# Side-chain replacements in a minibinder against a demethylase

The target is a demethylase, or possibly one domain of it: MAKKVDNEKGFLVIEVLGAELSAKAGGYGICDYCNTPAEKGYYIAVLNQWYCPKCYDEFCKRAKYYQEDTGTEKRNYEFYSKLLGV

The starting design is a 94-residue minibinder: NNLLKKNLKKKKQKKKLKKKLLKKLKKGGSSEEEIAEDIVKFMKKNVPEEMTFEDVIDVIASVLSDYLGISRQMAMHFIDEHSDKFSILKNYVN

The site combines a hydrophobic patch, including target Val46, Leu47, Phe59 and Tyr66, with an acidic pair, target Glu68 and Asp69. The binder meets it with its fourth helix and the loop just before it. Every structure and change in binding here comes from prediction, not measurement.

Each mutant is built on the best design so far and compared with it.

## Gln73→Val

Binder Gln73 rests against the hydrophobic patch and hydrogen-bonds to the backbone of target Lys64, while its own backbone bonds to target Asp69. Once it becomes valine, the binder is predicted to grip far more loosely. No reliable bound arrangement emerges, perhaps because a side chain that branches so near the backbone fits poorly here.

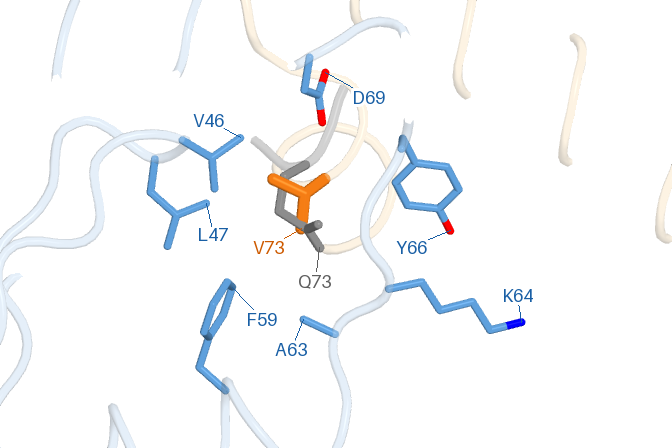
Gln73→Val, with the old side chain in gray, the new one in orange, and target residues including Val46, Leu47 and Phe59 in blue. Dashes in these pictures mark polar contacts in a single prediction; the text counts only contacts that most of the models share.

## Gln73→Tyr

Tyrosine puts an aromatic ring where the glutamine meets the same patch. The replacement sharply reduces predicted affinity. The binder's placement becomes uncertain, and the rigid ring may simply need more room than the site offers.

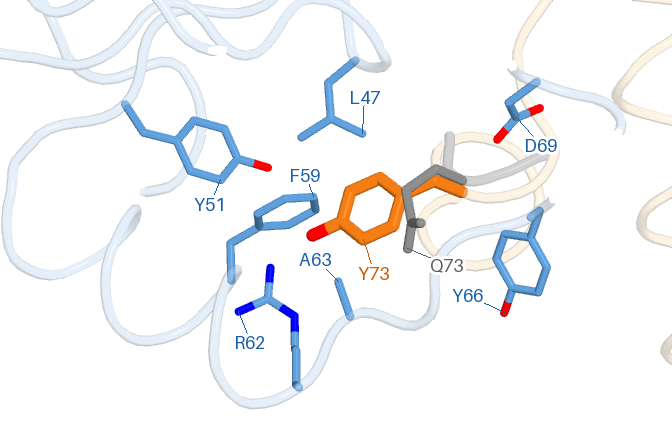
Gln73→Tyr, overlaid on the earlier pose beside target Leu47, Tyr51, Phe59 and Tyr66.

## Met74→Arg

Binder Met74 lies against target Leu47 and Gln49. Arginine here is expected to impair binding severely. There are no dependable new contacts to inspect, but holding a charge against a leucine, away from water, is probably costly.

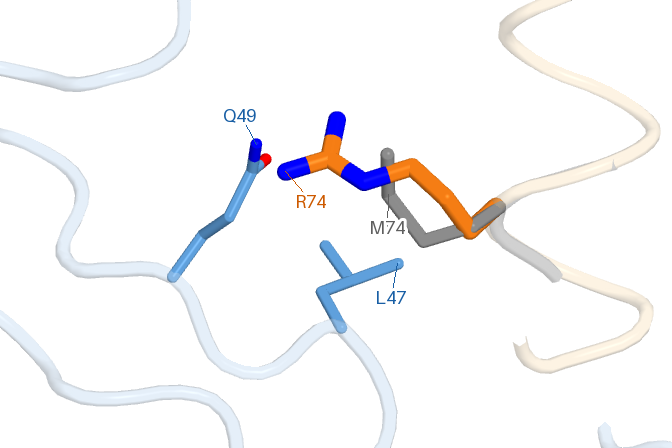
Met74→Arg, overlaid on the earlier pose beside target Leu47 and Gln49.

## Arg72→Asp

Binder Arg72 touches target Tyr66 and Glu68, forms a salt bridge with the latter, and hydrogen-bonds through its backbone to target Asp69. Putting aspartate here should make binding much weaker, according to the prediction. The complex is left unresolved, plausibly because a negative charge now faces the acidic pair.

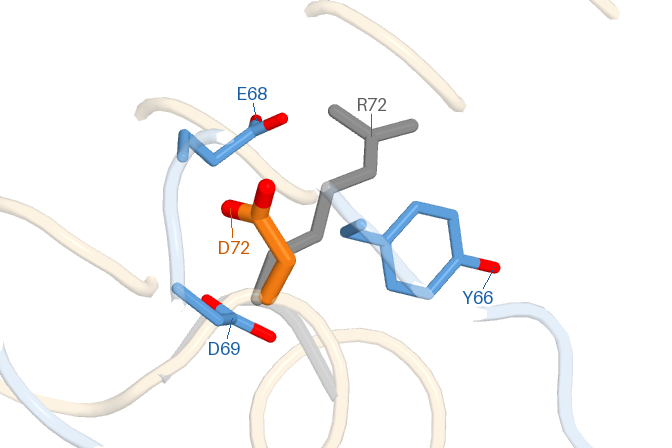
Arg72→Asp, superimposed on the earlier pose with target Tyr66, Glu68 and Asp69.

## Arg72→Asn

Asparagine is a short, neutral substitute for the arginine that pairs with target Glu68. Basically, it pushes predicted binding far downward. With no settled pose here either, avoiding repulsion seems insufficient: the position probably needs positive charge, reach or both.

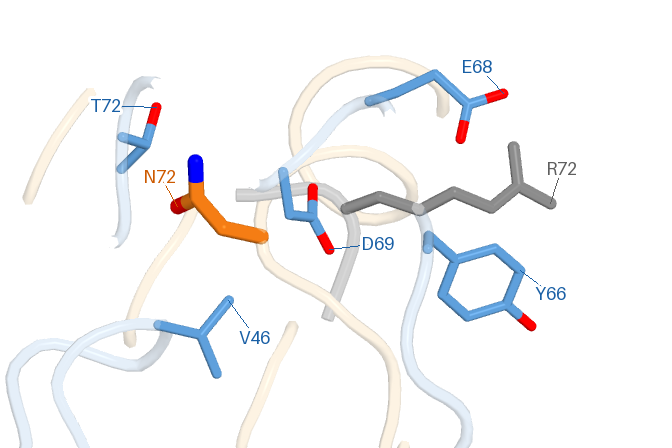
Arg72→Asn near target Val46, Tyr66, Glu68 and Asp69.

## Arg72→Glu

Glutamate reverses the charge beside target Tyr66 and Glu68, on a longer side chain than aspartate's. With this replacement, the modelled grip is looser, though the loss is smaller than with aspartate. The extra length may soften the mismatch, but the structure is too uncertain to tell.

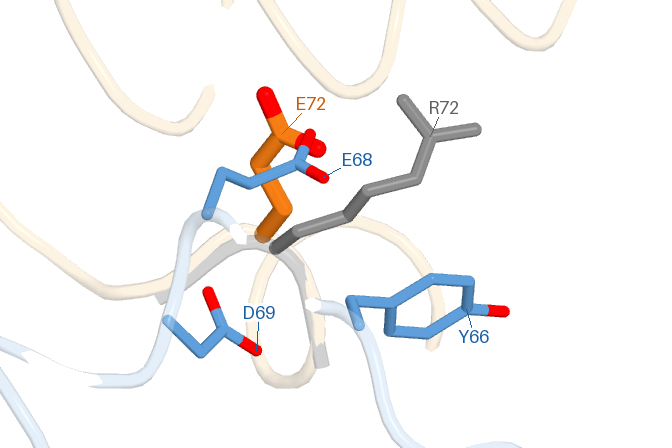
Arg72→Glu, overlaid on the earlier pose with target Tyr66, Glu68 and Asp69.

## Arg72→Asn + Gln73→Val + Met74→Thr + Met76→Leu

This mutant changes the binder residues spanning the acidic pair and hydrophobic patch, including Met76, which touches target Tyr66. The combination reduces computed affinity and yields no trustworthy pose. Oddly, it costs less than Arg72→Asn or Gln73→Val alone, which the contacts do not explain.

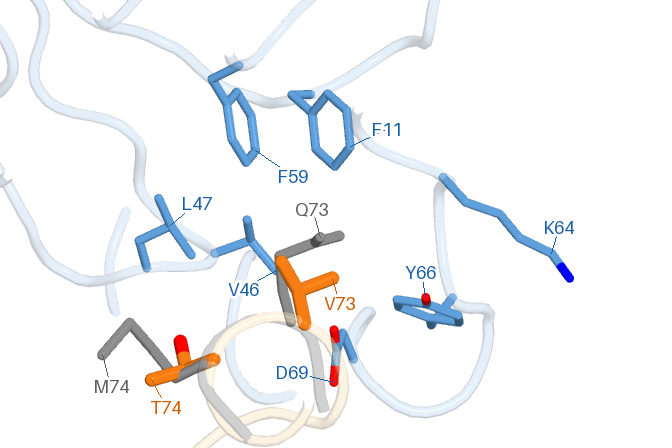
Gln73→Val + Met74→Thr, superimposed on the earlier pose near target Val46, Leu47, Phe59 and Tyr66.

## Met76→Trp

Binder Met76 has target Tyr66 as its partner. Tryptophan in its place is predicted to impair binding. Aromatic rings can stack, but no clear arrangement appears here, so the large indole may be hard to accommodate.

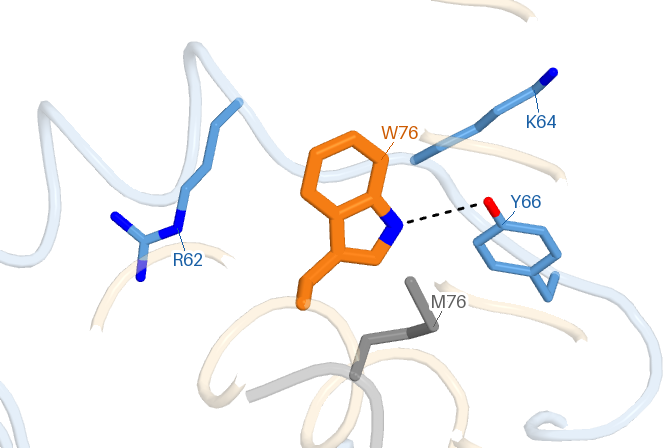
Met76→Trp beside target Arg62, Lys64 and Tyr66.

## Met74→Glu

Glutamate brings an acid to the methionine's spot against target Leu47 and Gln49. Adding it is expected to make binding much weaker. The binder again lacks a definite position, and since both charges fare badly, this spot likely prefers a nonpolar side chain.

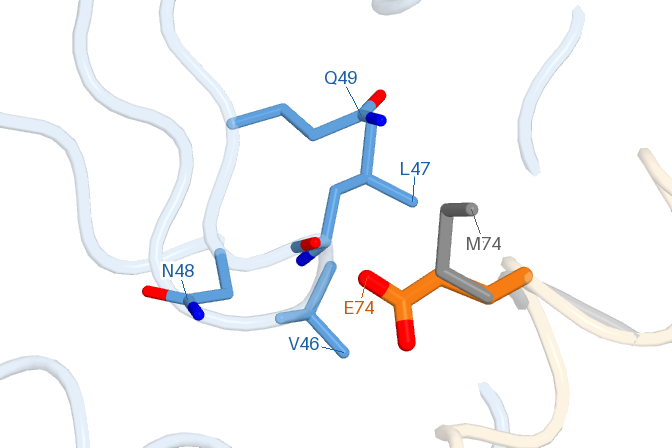
Met74→Glu, overlaid on the earlier pose with target Val46, Leu47, Asn48 and Gln49.

## Met76→Glu

Here glutamate replaces the methionine that leans on target Tyr66. Predicted binding basically goes nowhere, so the starting design remains the best design so far. The glutamate still touches that tyrosine, perhaps with its carbon stem while the charge stays in water.

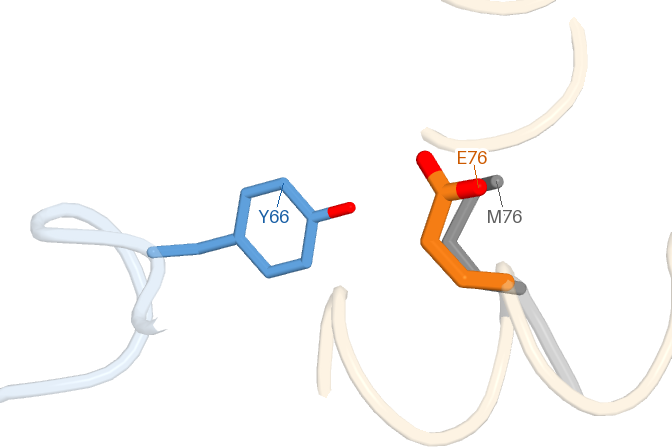
Met76→Glu beside target Tyr66.

## Gln73→Leu

Leucine is close to glutamine in size but lacks the amide that reaches the backbone of target Lys64. Once it is in place, the computed grip is far looser. No convincing pose forms, suggesting that a greasy, branched side chain can be the wrong shape even beside a hydrophobic patch.

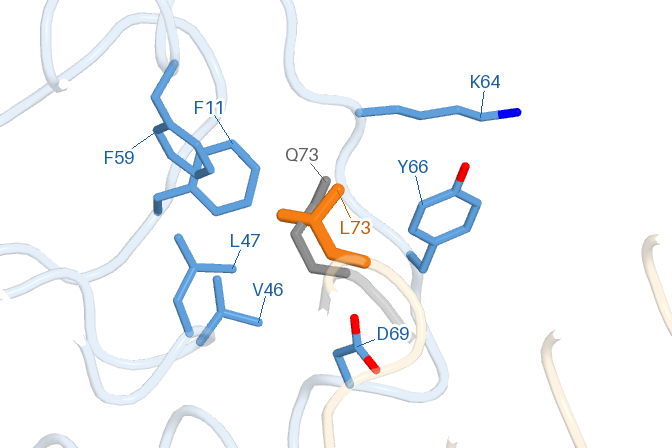
Gln73→Leu among target Val46, Leu47, Phe59, Lys64 and Tyr66.

## Arg72→Lys

Lysine offers a different positive group where arginine meets target Tyr66 and Glu68. The replacement enhances predicted affinity, and this mutant becomes the best design so far. Lysine keeps the tyrosine contact, the salt bridge and the backbone bond to target Asp69, but no longer nestles against target Glu68. Retaining the charge probably explains why it is tolerated, though the contacts do not explain the gain.

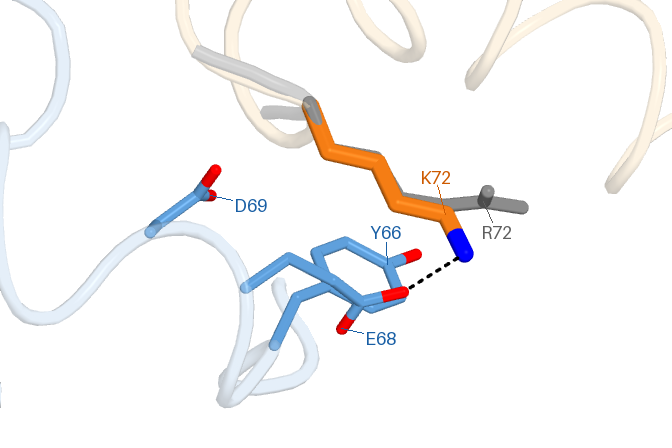
Arg72→Lys with target Tyr66, Glu68 and Asp69.

## Lys72→Phe + Gln73→Lys + Met74→His + His77→Thr

These replacements cover the salt bridge to target Glu68, the contacts with the hydrophobic patch, and binder His77, which touches target Tyr33. Together they are predicted to impair binding badly, leaving no reliable pose. Losing the salt bridge and moving a charge into the patch could both hurt, but neither can be singled out.

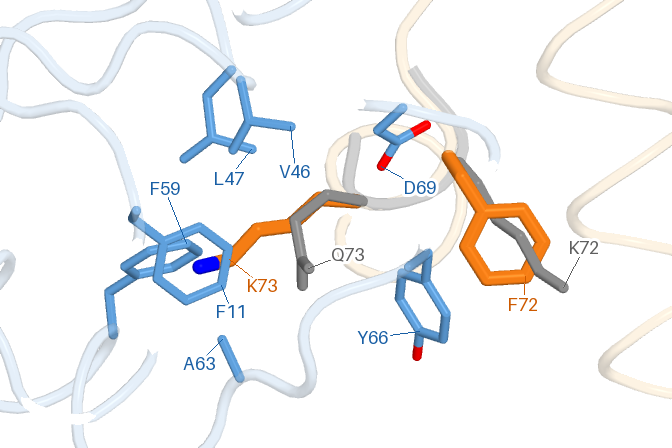
Lys72→Phe + Gln73→Lys, overlaid on the earlier pose near target Val46, Phe59, Tyr66 and Asp69.

## Gln73→Val alongside Lys72

Valine again replaces the glutamine against the hydrophobic patch, now in a binder carrying Lys72. Adding it should make binding much weaker, by the prediction. The pose is as doubtful as before, so the neighboring lysine apparently does not relieve the suspected shape problem.

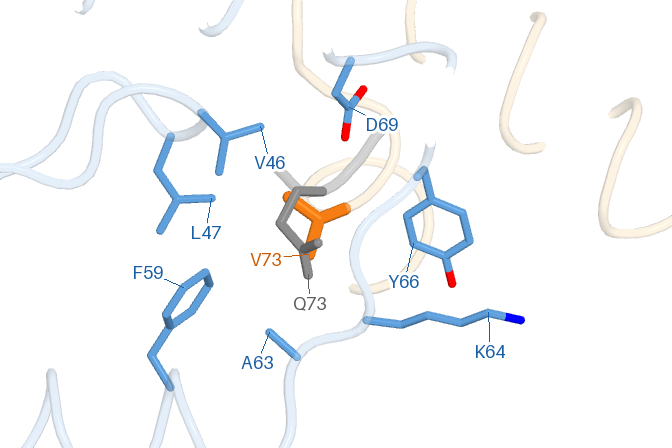
Gln73→Val among target Val46, Leu47, Phe59 and Tyr66.

## Ser71→Asn

Binder Ser71, in the loop before the fourth helix, touches target Val46 and Asp69 and hydrogen-bonds to that valine's backbone. Asparagine pushes computed binding steeply downward. Its contacts cannot be assigned, but the larger amide may not fit where the small hydroxyl does.

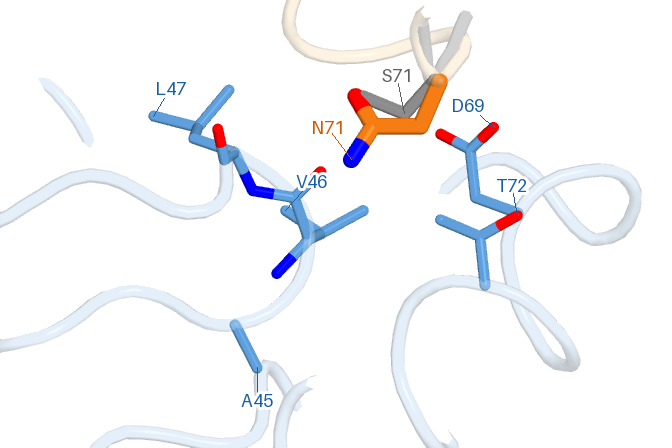
Ser71→Asn, superimposed on the earlier pose near target Ala45, Val46 and Asp69.

## Ser65→Met + Lys72→Arg + His77→Met + Glu81→Asp

Binder Ser65, in the third helix, and Glu81, in the fourth, have no steady target contacts. Binder Lys72 pairs with target Glu68, and binder His77 touches target Tyr33. Once all four are replaced, the binder is predicted to grip more tightly, making this the best design so far.

Binder Met77 lies against target Leu47, Tyr51, Phe59 and Arg62. Binder Asp81 touches and hydrogen-bonds to target Tyr33, and both it and the unchanged binder Asp80 form salt bridges with target Arg62. Binder Arg72 again rests on target Glu68, which binder Met65 just grazes. Elsewhere, binder Gln73 gains contact with target Ala63, while binder Ser71 loses touch with target Asp69. The broader hydrophobic coverage and new charge pairs plausibly help, but no single replacement can take the credit.

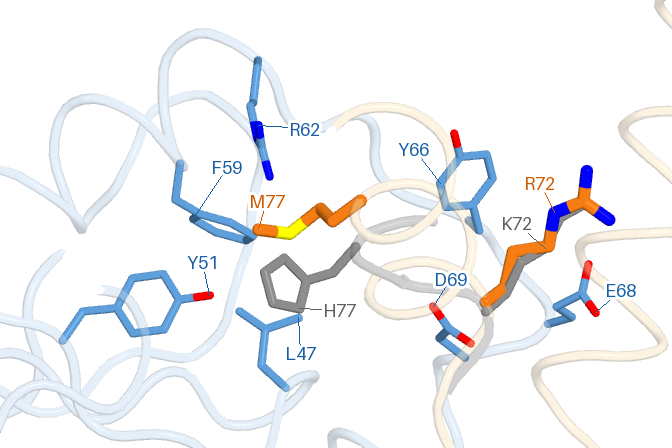
Lys72→Arg + His77→Met with target Leu47, Tyr51, Phe59, Arg62 and Glu68.

## Gln73→Ala

Binder Gln73 now touches target Val46, Leu47, Phe59, Ala63 and Tyr66, and still bonds to the backbone of target Lys64. Trimming it to alanine enhances predicted affinity, and the replacement is kept.

Alanine retains only the contact with target Val46 and the backbone bond to target Asp69, and binder Met77 loses target Tyr51, so contacts alone do not explain the gain. Alanine favors helices and may fit where branched or bulky residues cannot. It is tested only with binder Met77 already covering target Leu47 and Phe59, so the benefit may depend on that setting.

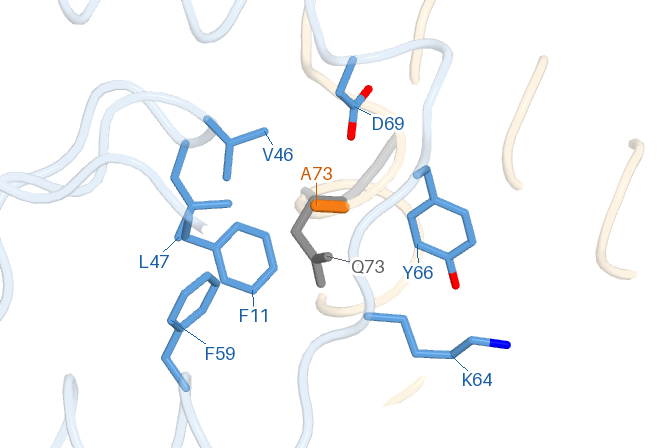
Gln73→Ala among target Val46, Leu47, Phe59 and Asp69.

## The resulting design

The best design overall carries Ser65→Met + Gln73→Ala + His77→Met + Glu81→Asp, with position 72 back to its original arginine. It is predicted to bind far better than the start, with a confidently modelled interface.

Its sequence is: NNLLKKNLKKKKQKKKLKKKLLKKLKKGGSSEEEIAEDIVKFMKKNVPEEMTFEDVIDVIASVLMDYLGISRAMAMMFIDDHSDKFSILKNYVN

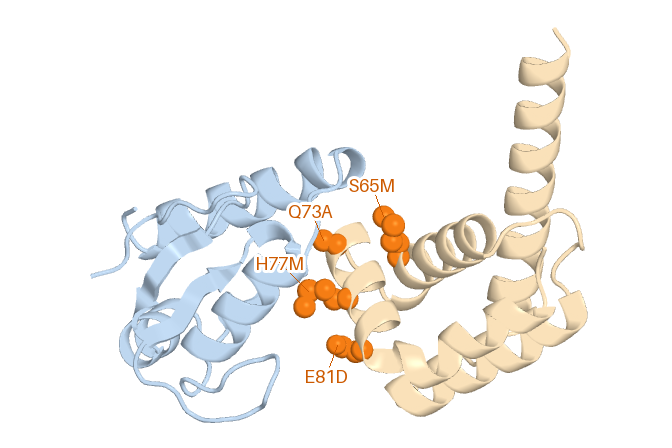
The whole final complex, with the target in pale blue, the binder in pale orange, and side chains that differ from the start as orange spheres.

## What this target wants from a binder

The predictions favor an interface anchored by binder positions 71 to 74. A small serine at 71 bonds to the backbone of target Val46, and lysine or arginine at 72 pairs with target Glu68. Position 73 takes glutamine or, in the final setting, preferably alanine, while methionine at 74 covers target Leu47. Position 76 is more forgiving, accepting methionine or glutamate against target Tyr66.

Around this core, the favored design has methionine at 77 on the hydrophobic patch, aspartates at 80 and 81 facing target Arg62, and methionine at 65 against target Glu68, although these are supported only as a group.

The predictions argue against asparagine at 71, acidic or short neutral residues at 72, branched or aromatic residues at 73, a charge of either sign at 74, and tryptophan at 76.